A tyrosine on an acid-rich helix was the landmark of the site on the target, a bacteriocin transport accessory protein from Erysipelotrichales. The binder was an antibody Fv. All structures and binding effects described here were computed, and none was measured in a laboratory.

Target sequence: MRLRYKWLTVLLLALCCGCQAHRAKAEVKEVTIYDVAAMVEEKQSFVVVLTQSMCSSCKDFKTMLSTWEPSQDTILYVVKLEEAAQQEGIVKELFPDFYATPGIYYLKKGAVSDRFSASDYRSCTEAFTAWIKKHE

Starting Fv: VH: QVQLQQSDAELVKPGASVKISCKASGYTSTTIFIHWVKQKPEQGLEWIGYIFLYYSYIKYNEKFKGKATLTADKSSSTAYMQLNSLTSEDSAVYFCKMYTYGYWGQGTTLTVSS VL: DIVMTQSQKFMSTSLGNRVSVTCKASQNGNDNNAWFQQKPGQSPKTLIYSANNLASGVPDRFTGSGSGTDFTLTINNVQSEDLAEYFCQQRYGNRLTFGGGTKLEIK

Here is the predicted structure of the unmutated complex.
Amino acid sequence: MRLRYKWLTVLLLALCCGCQAHRAKAEVKEVTIYDVAAMVEEKQSFVVVLTQSMCSSCKDFKTMLSTWEPSQDTILYVVKLEEAAQQEGIVKELFPDFYATPGIYYLKKGAVSDRFSASDYRSCTEAFTAWIKKHE
Amino acid sequence: QVQLQQSDAELVKPGASVKISCKASGYTSTTIFIHWVKQKPEQGLEWIGYIFLYYSYIKYNEKFKGKATLTADKSSSTAYMQLNSLTSEDSAVYFCKMYTYGYWGQGTTLTVSS
Amino acid sequence: DIVMTQSQKFMSTSLGNRVSVTCKASQNGNDNNAWFQQKPGQSPKTLIYSANNLASGVPDRFTGSGSGTDFTLTINNVQSEDLAEYFCQQRYGNRLTFGGGTKLEIK
């Protein structure tokens, strides 16, 4: 009886989770700047967020993302910039207009196509949602 | 047009090392990276790793760490793969490839025979 | 790593037919799927990248489709030169994994 009840409960919970309307989720994938360079060479379309450890606006943006509900399944590629990579020039090669974190870019088929910025990254939910939706 | 020219086939004894080259030409980017791929006869493809020609970054498949060492010479636009402590399991065709343009080198056949 | 499975090792068809080669990924890799054609004694040739983009110089009778974990290469109006082995590839975290291949034959 307990085993049958557990299986029925697990099945009902799984069916309920599977039967709920699909809720769009943000997936954050931490990658290196070299991973981004490879995606550019592959002509991929994606959103990248350039960050660094001592960046208060980056922390604010991460806080906003922690509760963010996108309009569709969305993958954000987050780079924690290393000093050595910046000295090599690869960041400027890929993002010529970049000078401060967070650098938030949409790339279309391997080319920078758009950039997002906000005056307050903790409270940019609506602006960022609209910006993401425009690149669907 | 992009070309990848690999070094000639090698016949070597077990326990030896070999260094295979891949010369890239016809590209214009400094973000060019070269993948290395192993193919045994009538078998699948195995990814070994990649190296950037112009940057100090290498990524290995864990299976090949210690077996393969990737290097590059940016002045000659050449990537290298050294294979160490060769056994008969290392006998294969080895390809370099540039993922951006879908270009593959012609392959380098390695035969490890006693 | 994402394991790529091509469940059909051999497929037979006739000239002019449509054939579909399938590939299943063990997990979602953000549609970084590619397809290669390899003829005996030759290097692989890229047909499709990023799931549905046709590589330069590839006939438009080749199409790529699918998303998530299920990907398909479709060859319309099969020609004699399409006799080859077809491999799928997934890129995930800049790591590549390959399917075991599907050999296409003509009856």

Numbering runs sequentially along each chain, not by an antibody scheme. Binder residues are labelled heavy or light, and unlabelled residues belong to the target. The baseline was the best design at the start of each round.

## Round 1

Editing the starting Fv by heavy Y99Q/light N94T made it bind more strongly in the prediction, and both edits were kept. In CDR-H3, heavy Q99 lay against E41, whereas the tyrosine had lain against E42, and neighbouring heavy T100 gained a hydrogen bond to E42. In CDR-L3, light T94 packed against D35 in place of the asparagine's hydrogen bond. Neither edit could be credited alone.

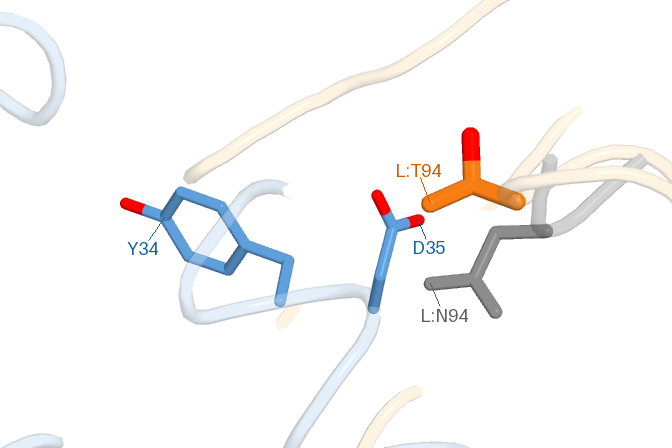
Light N94T near Y34 and D35, with the old binder laid onto the new pose, the old side chain gray, the new one orange and target residues blue. Dashes in these pictures mark polar contacts in a single prediction; only those that persist from model to model count as bonds in the text.

## Round 2

The edit was heavy Y57H, and the computed verdict was stabilizing for binding. Both rings rested on Y34, but with histidine, the CDR-H2 neighbours heavy Y55 and heavy S56 reached E88, the latter through hydrogen bonds. The smaller ring may have let the loop settle closer. The edit joined the baseline.

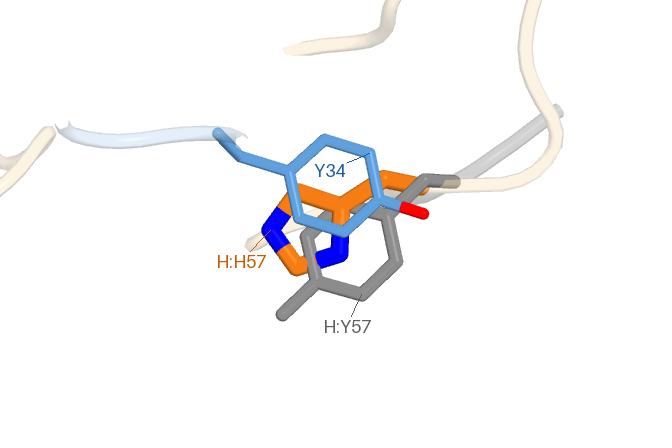
Heavy Y57H beside target Y34.

## Round 3

Applied to the baseline, heavy T31Y was predicted to disfavor binding. The CDR-H1 threonine had only grazed I90, E93 and L94. Tyrosine pressed against V40, E93 and L94 and hydrogen-bonded to the E93 backbone, while heavy S56 lost a hydrogen bond to E88. Fitting the ring may have cost more than its contacts returned, and the edit was dropped.

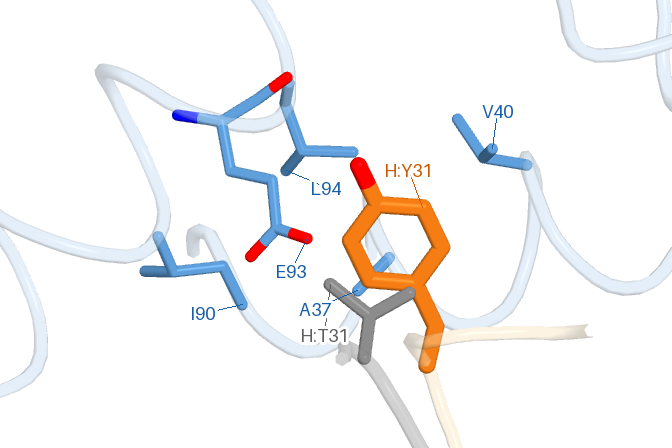
Heavy T31Y among target A37, V40, I90, E93 and L94.

## Round 4

Put simply, heavy I32L made the modelled binder stick more tightly, and it was carried forward. Neither side chain at this CDR-H1 position kept steady contact with the target. Elsewhere, heavy Y55 gained G89 and heavy S56 lost its hydrogen bonds to E88, shifts that did not clearly explain the gain.

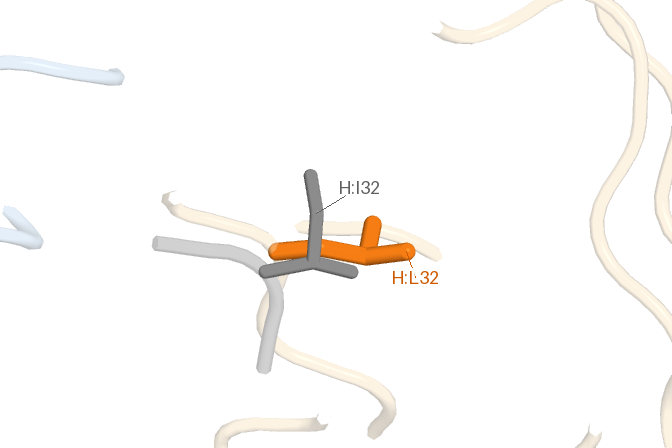
Heavy I32L, with no target residue near enough to draw.

## Round 5

Compared with the baseline, the binder carrying heavy F33S/light Y92D showed a loss of predicted affinity. Heavy F33 had covered A37 and A38, a small nonpolar patch suited to a flat ring, and serine had no lasting hold there. Light position 92 stayed off the target before and after. This round could not separate the two edits, and neither was kept.

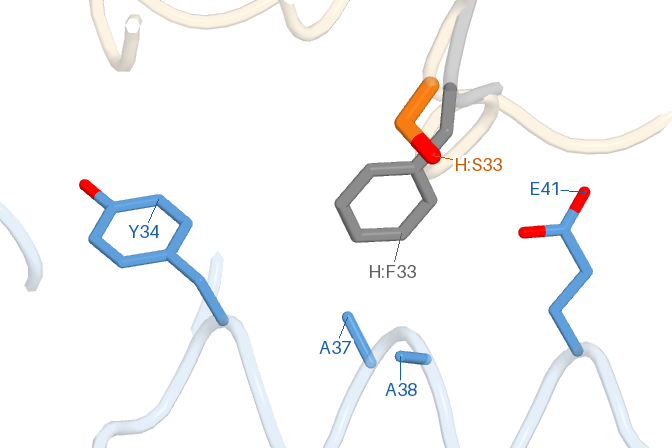
Heavy F33S facing target Y34, A37, A38 and E41.

## Round 6

The light R91K variant was predicted to associate far less readily than the baseline. Lysine preserved the salt bridge to E42 but lacked arginine's packing against A38, and light T94 came away from Y34 and D35. Positive charge alone seemed insufficient, perhaps because arginine's broad, flat tip also helped seat CDR-L3. Arginine stayed.

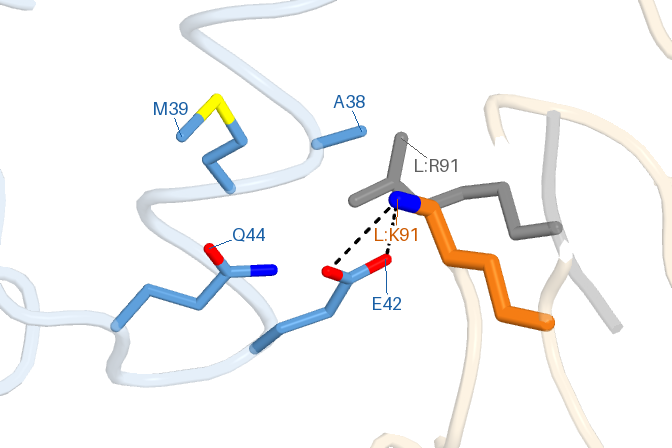
Light R91K with target A38, M39, E42 and Q44.

## Round 7

Edited by heavy T31Y/light L54R, the binder was expected to bind less strongly. Heavy T31 had touched E93, and tyrosine again spread across V40, E93 and L94. Light position 54, in CDR-L2, made no stable contact in either form. The result echoed round 3, though the arginine's own effect remained unknown. Both edits were discarded.

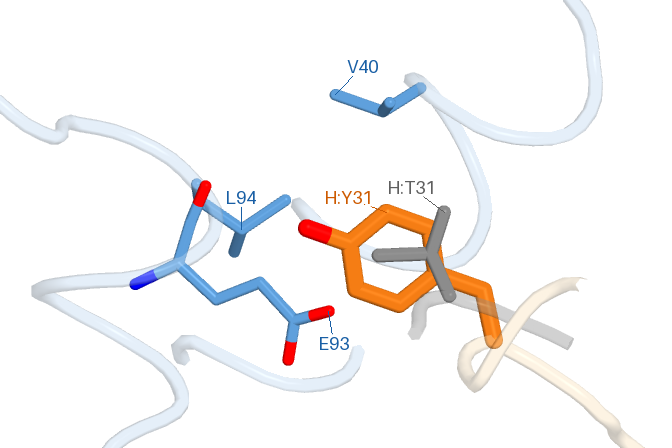
Heavy T31Y against target V40, E93 and L94.

## Round 8

The edit was light Y92D alone, and the computed verdict was destabilizing for binding. Neither residue engaged the target and no other contacts changed, so the interface offered no explanation. Added negative charge near an acidic surface, or poorer support for CDR-L3, might have been responsible. Tyrosine was retained.

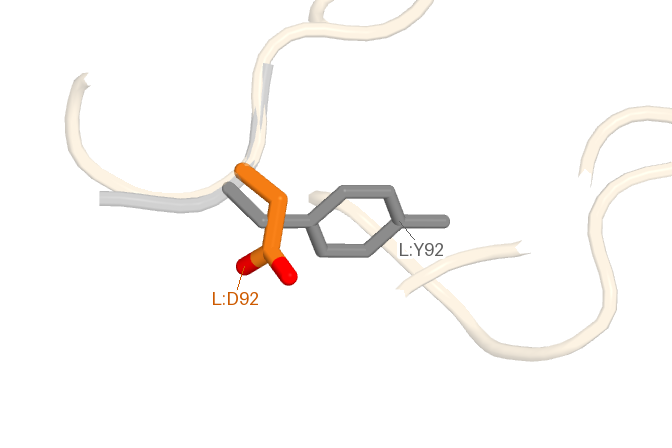
Light Y92D, with no target residue within drawing range.

## Round 9

Applied to the baseline, heavy Y55F was roughly neutral for predicted binding. Phenylalanine kept the packing against G89 and I90, and its backbone gained a hydrogen bond to Q86. The tyrosine hydroxyl appeared dispensable, but without a clear gain the baseline stood.

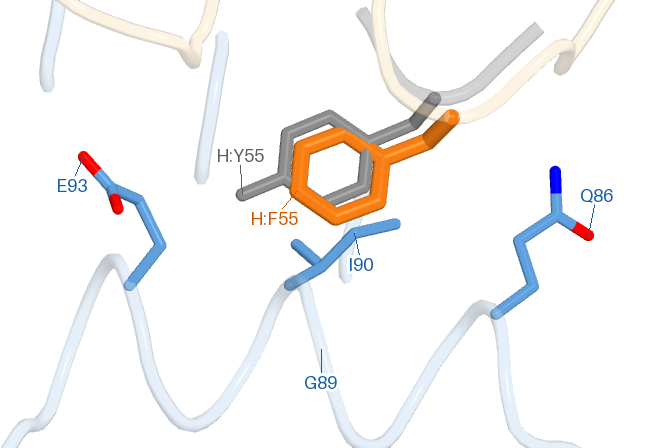
Heavy Y55F near target Q86, G89, I90 and E93.

## Round 10

Heavy F52R made the modelled binder stick far less tightly and was set aside. This CDR-H2 phenylalanine had spanned Y34, A37 and I90, linking two target helices, whereas arginine reached only I90. A flexible, charged side chain was probably a poor match for this largely nonpolar surface.

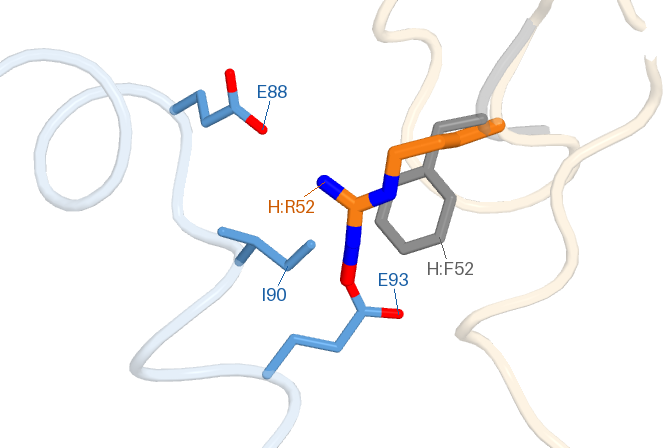
Heavy F52R near target E88, I90 and E93, with the old binder laid onto the new pose.

## Round 11

Against the baseline, the binder carrying heavy T100V showed a large loss of computed affinity. Threonine had both touched and hydrogen-bonded to E42. Valine, similar in shape but lacking the hydroxyl, only packed against E41 and E42. Covering a carboxylate without offering it a polar partner was the likely penalty, and threonine stayed.

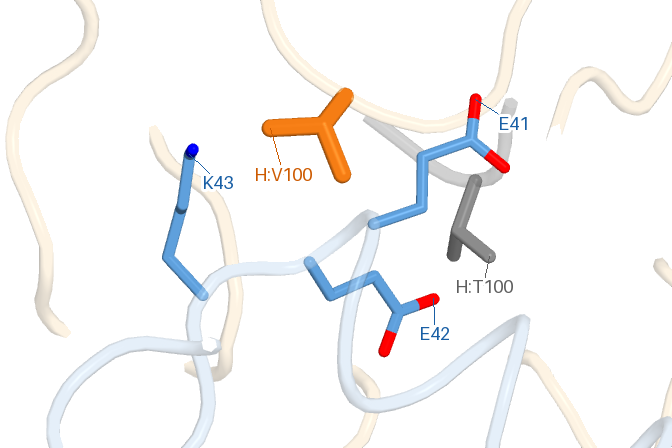
Heavy T100V near target E41, E42 and K43, with the old binder laid onto the new pose.

## Round 12

The heavy H57W variant was predicted to associate much less readily and was not kept. Histidine had rested on Y34, but the tryptophan variant could not be placed reliably, so its contacts were unknown. Together with round 2, the result suggested limited room for a large ring.

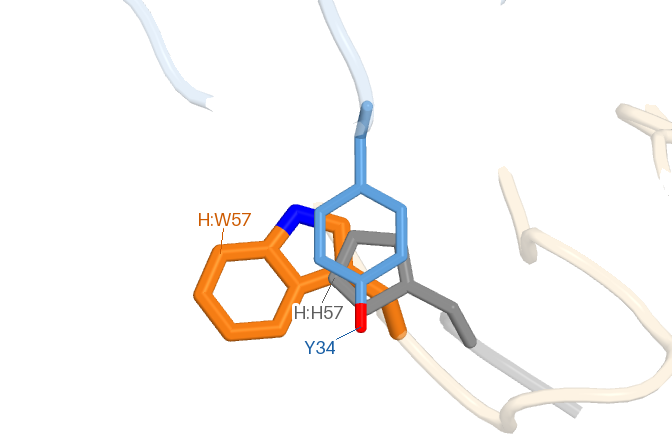
Heavy H57W with target Y34.

## Round 13

With heavy F52L/heavy T100I, the binder was expected to bind less strongly. Leucine held Y34 but gave up A37 and I90, while isoleucine lay against E41 and E42 without threonine's hydrogen bond. Either edit could have contributed, and both were dropped. The contacts did not explain why the loss was milder than with heavy T100V alone.

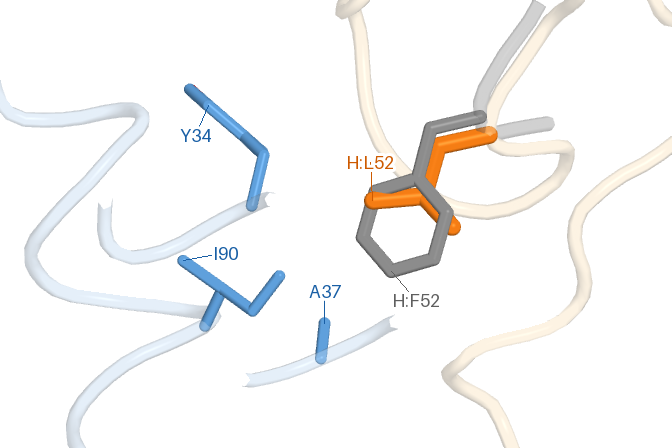
Heavy F52L beside target Y34, A37 and I90.

## Round 14

The edit was light G93L, and the computed verdict was strongly destabilizing for binding. Glycine had only brushed D35, and leucine packed against it. Meanwhile, heavy T100 switched its hydrogen bond from E42 to the E41 backbone, heavy Q99 lost E41, and heavy Y101 lost E42. Bulk in CDR-L3 may have shifted the whole fit, so glycine remained.

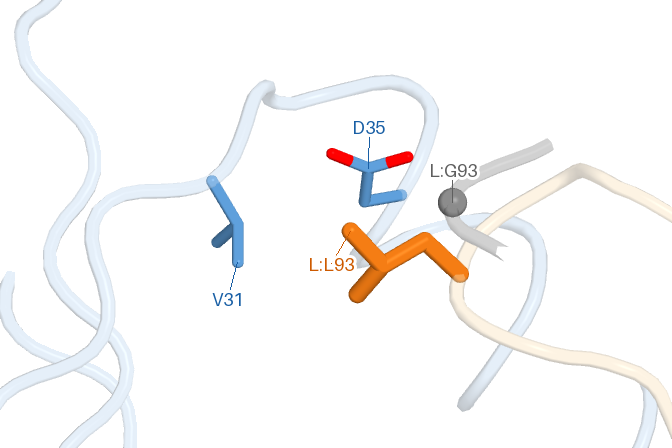
Light G93L near target V31 and D35.

## Round 15

Applied to the baseline, heavy Q99N favored predicted binding and was adopted. Glutamine had simply lain against E41. Asparagine kept that contact and added a hydrogen bond, and heavy T31 gained packing against A37. Shortening the side chain by one carbon probably placed the amide better for the glutamate.

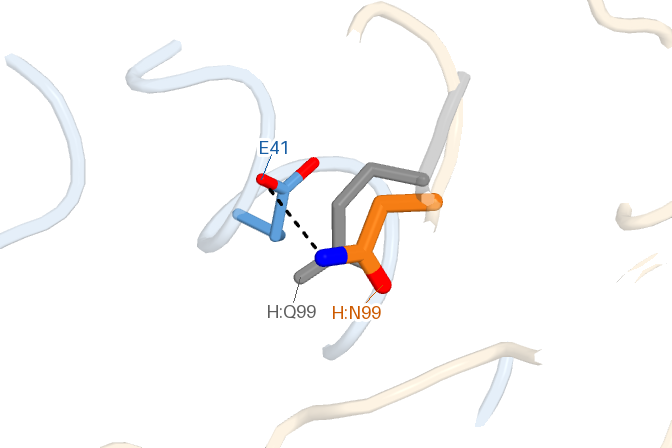
Heavy Q99N beside target E41.

## Round 16

Heavy T31Y/heavy Y101L made the modelled binder stick far less tightly, and neither edit was kept. Tyrosine at heavy 31 retained E41 but exchanged A37 for E93 and L94. Leucine at heavy 101 added E41 and K43 to the existing E42 contact, while heavy N99 lost its hydrogen bond to E41. Crowding around that glutamate was plausible, but each edit's share was unresolved.

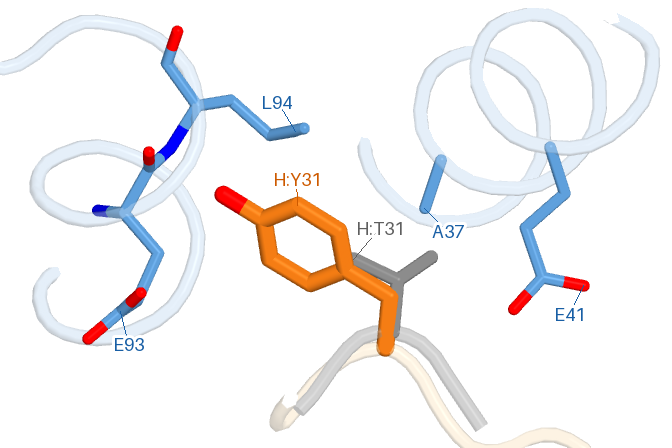
Heavy T31Y among target A37, E41, E93 and L94.

## The final design and the target's preferences

The best design came from round 15 and was predicted to bind far better than the start, with a confidently modelled interface. Its net edits were heavy I32L/Y57H/Y99N and light N94T.

Final Fv: VH: QVQLQQSDAELVKPGASVKISCKASGYTSTTLFIHWVKQKPEQGLEWIGYIFLYYSHIKYNEKFKGKATLTADKSSSTAYMQLNSLTSEDSAVYFCKMNTYGYWGQGTTLTVSS VL: DIVMTQSQKFMSTSLGNRVSVTCKASQNGNDNNAWFQQKPGQSPKTLIYSANNLASGVPDRFTGSGSGTDFTLTINNVQSEDLAEYFCQQRYGTRLTFGGGTKLEIK

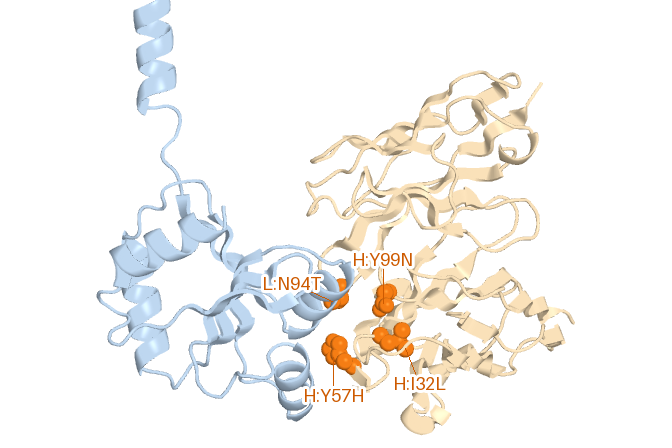
The whole final complex, with the target pale blue, the binder pale orange and side chains that differ from the start as orange spheres.

The predictions favored well-placed polar partners for the target's acids: a short amide at heavy 99 for E41, and a hydroxyl at heavy 100 plus arginine at light 91 for E42. Light T94 met Y34 and hydrogen-bonded to D35 through its backbone, though its contribution was never isolated.

Over the less polar surface of Y34, A37, A38 and I90, they favored rings: phenylalanine at heavy 52, compact histidine at heavy 57, and either tyrosine or phenylalanine at heavy 55. Heavy F33 also covered this patch, but was only replaced in a paired edit. Away from direct contact, leucine was preferred at heavy 32.

They disfavored tyrosine at heavy 31, arginine at heavy 52, tryptophan at heavy 57, a nonpolar residue at heavy 100, lysine at light 91, aspartate at light 92 and leucine in place of light G93. Larger side chains often touched more of this target while lowering predicted affinity.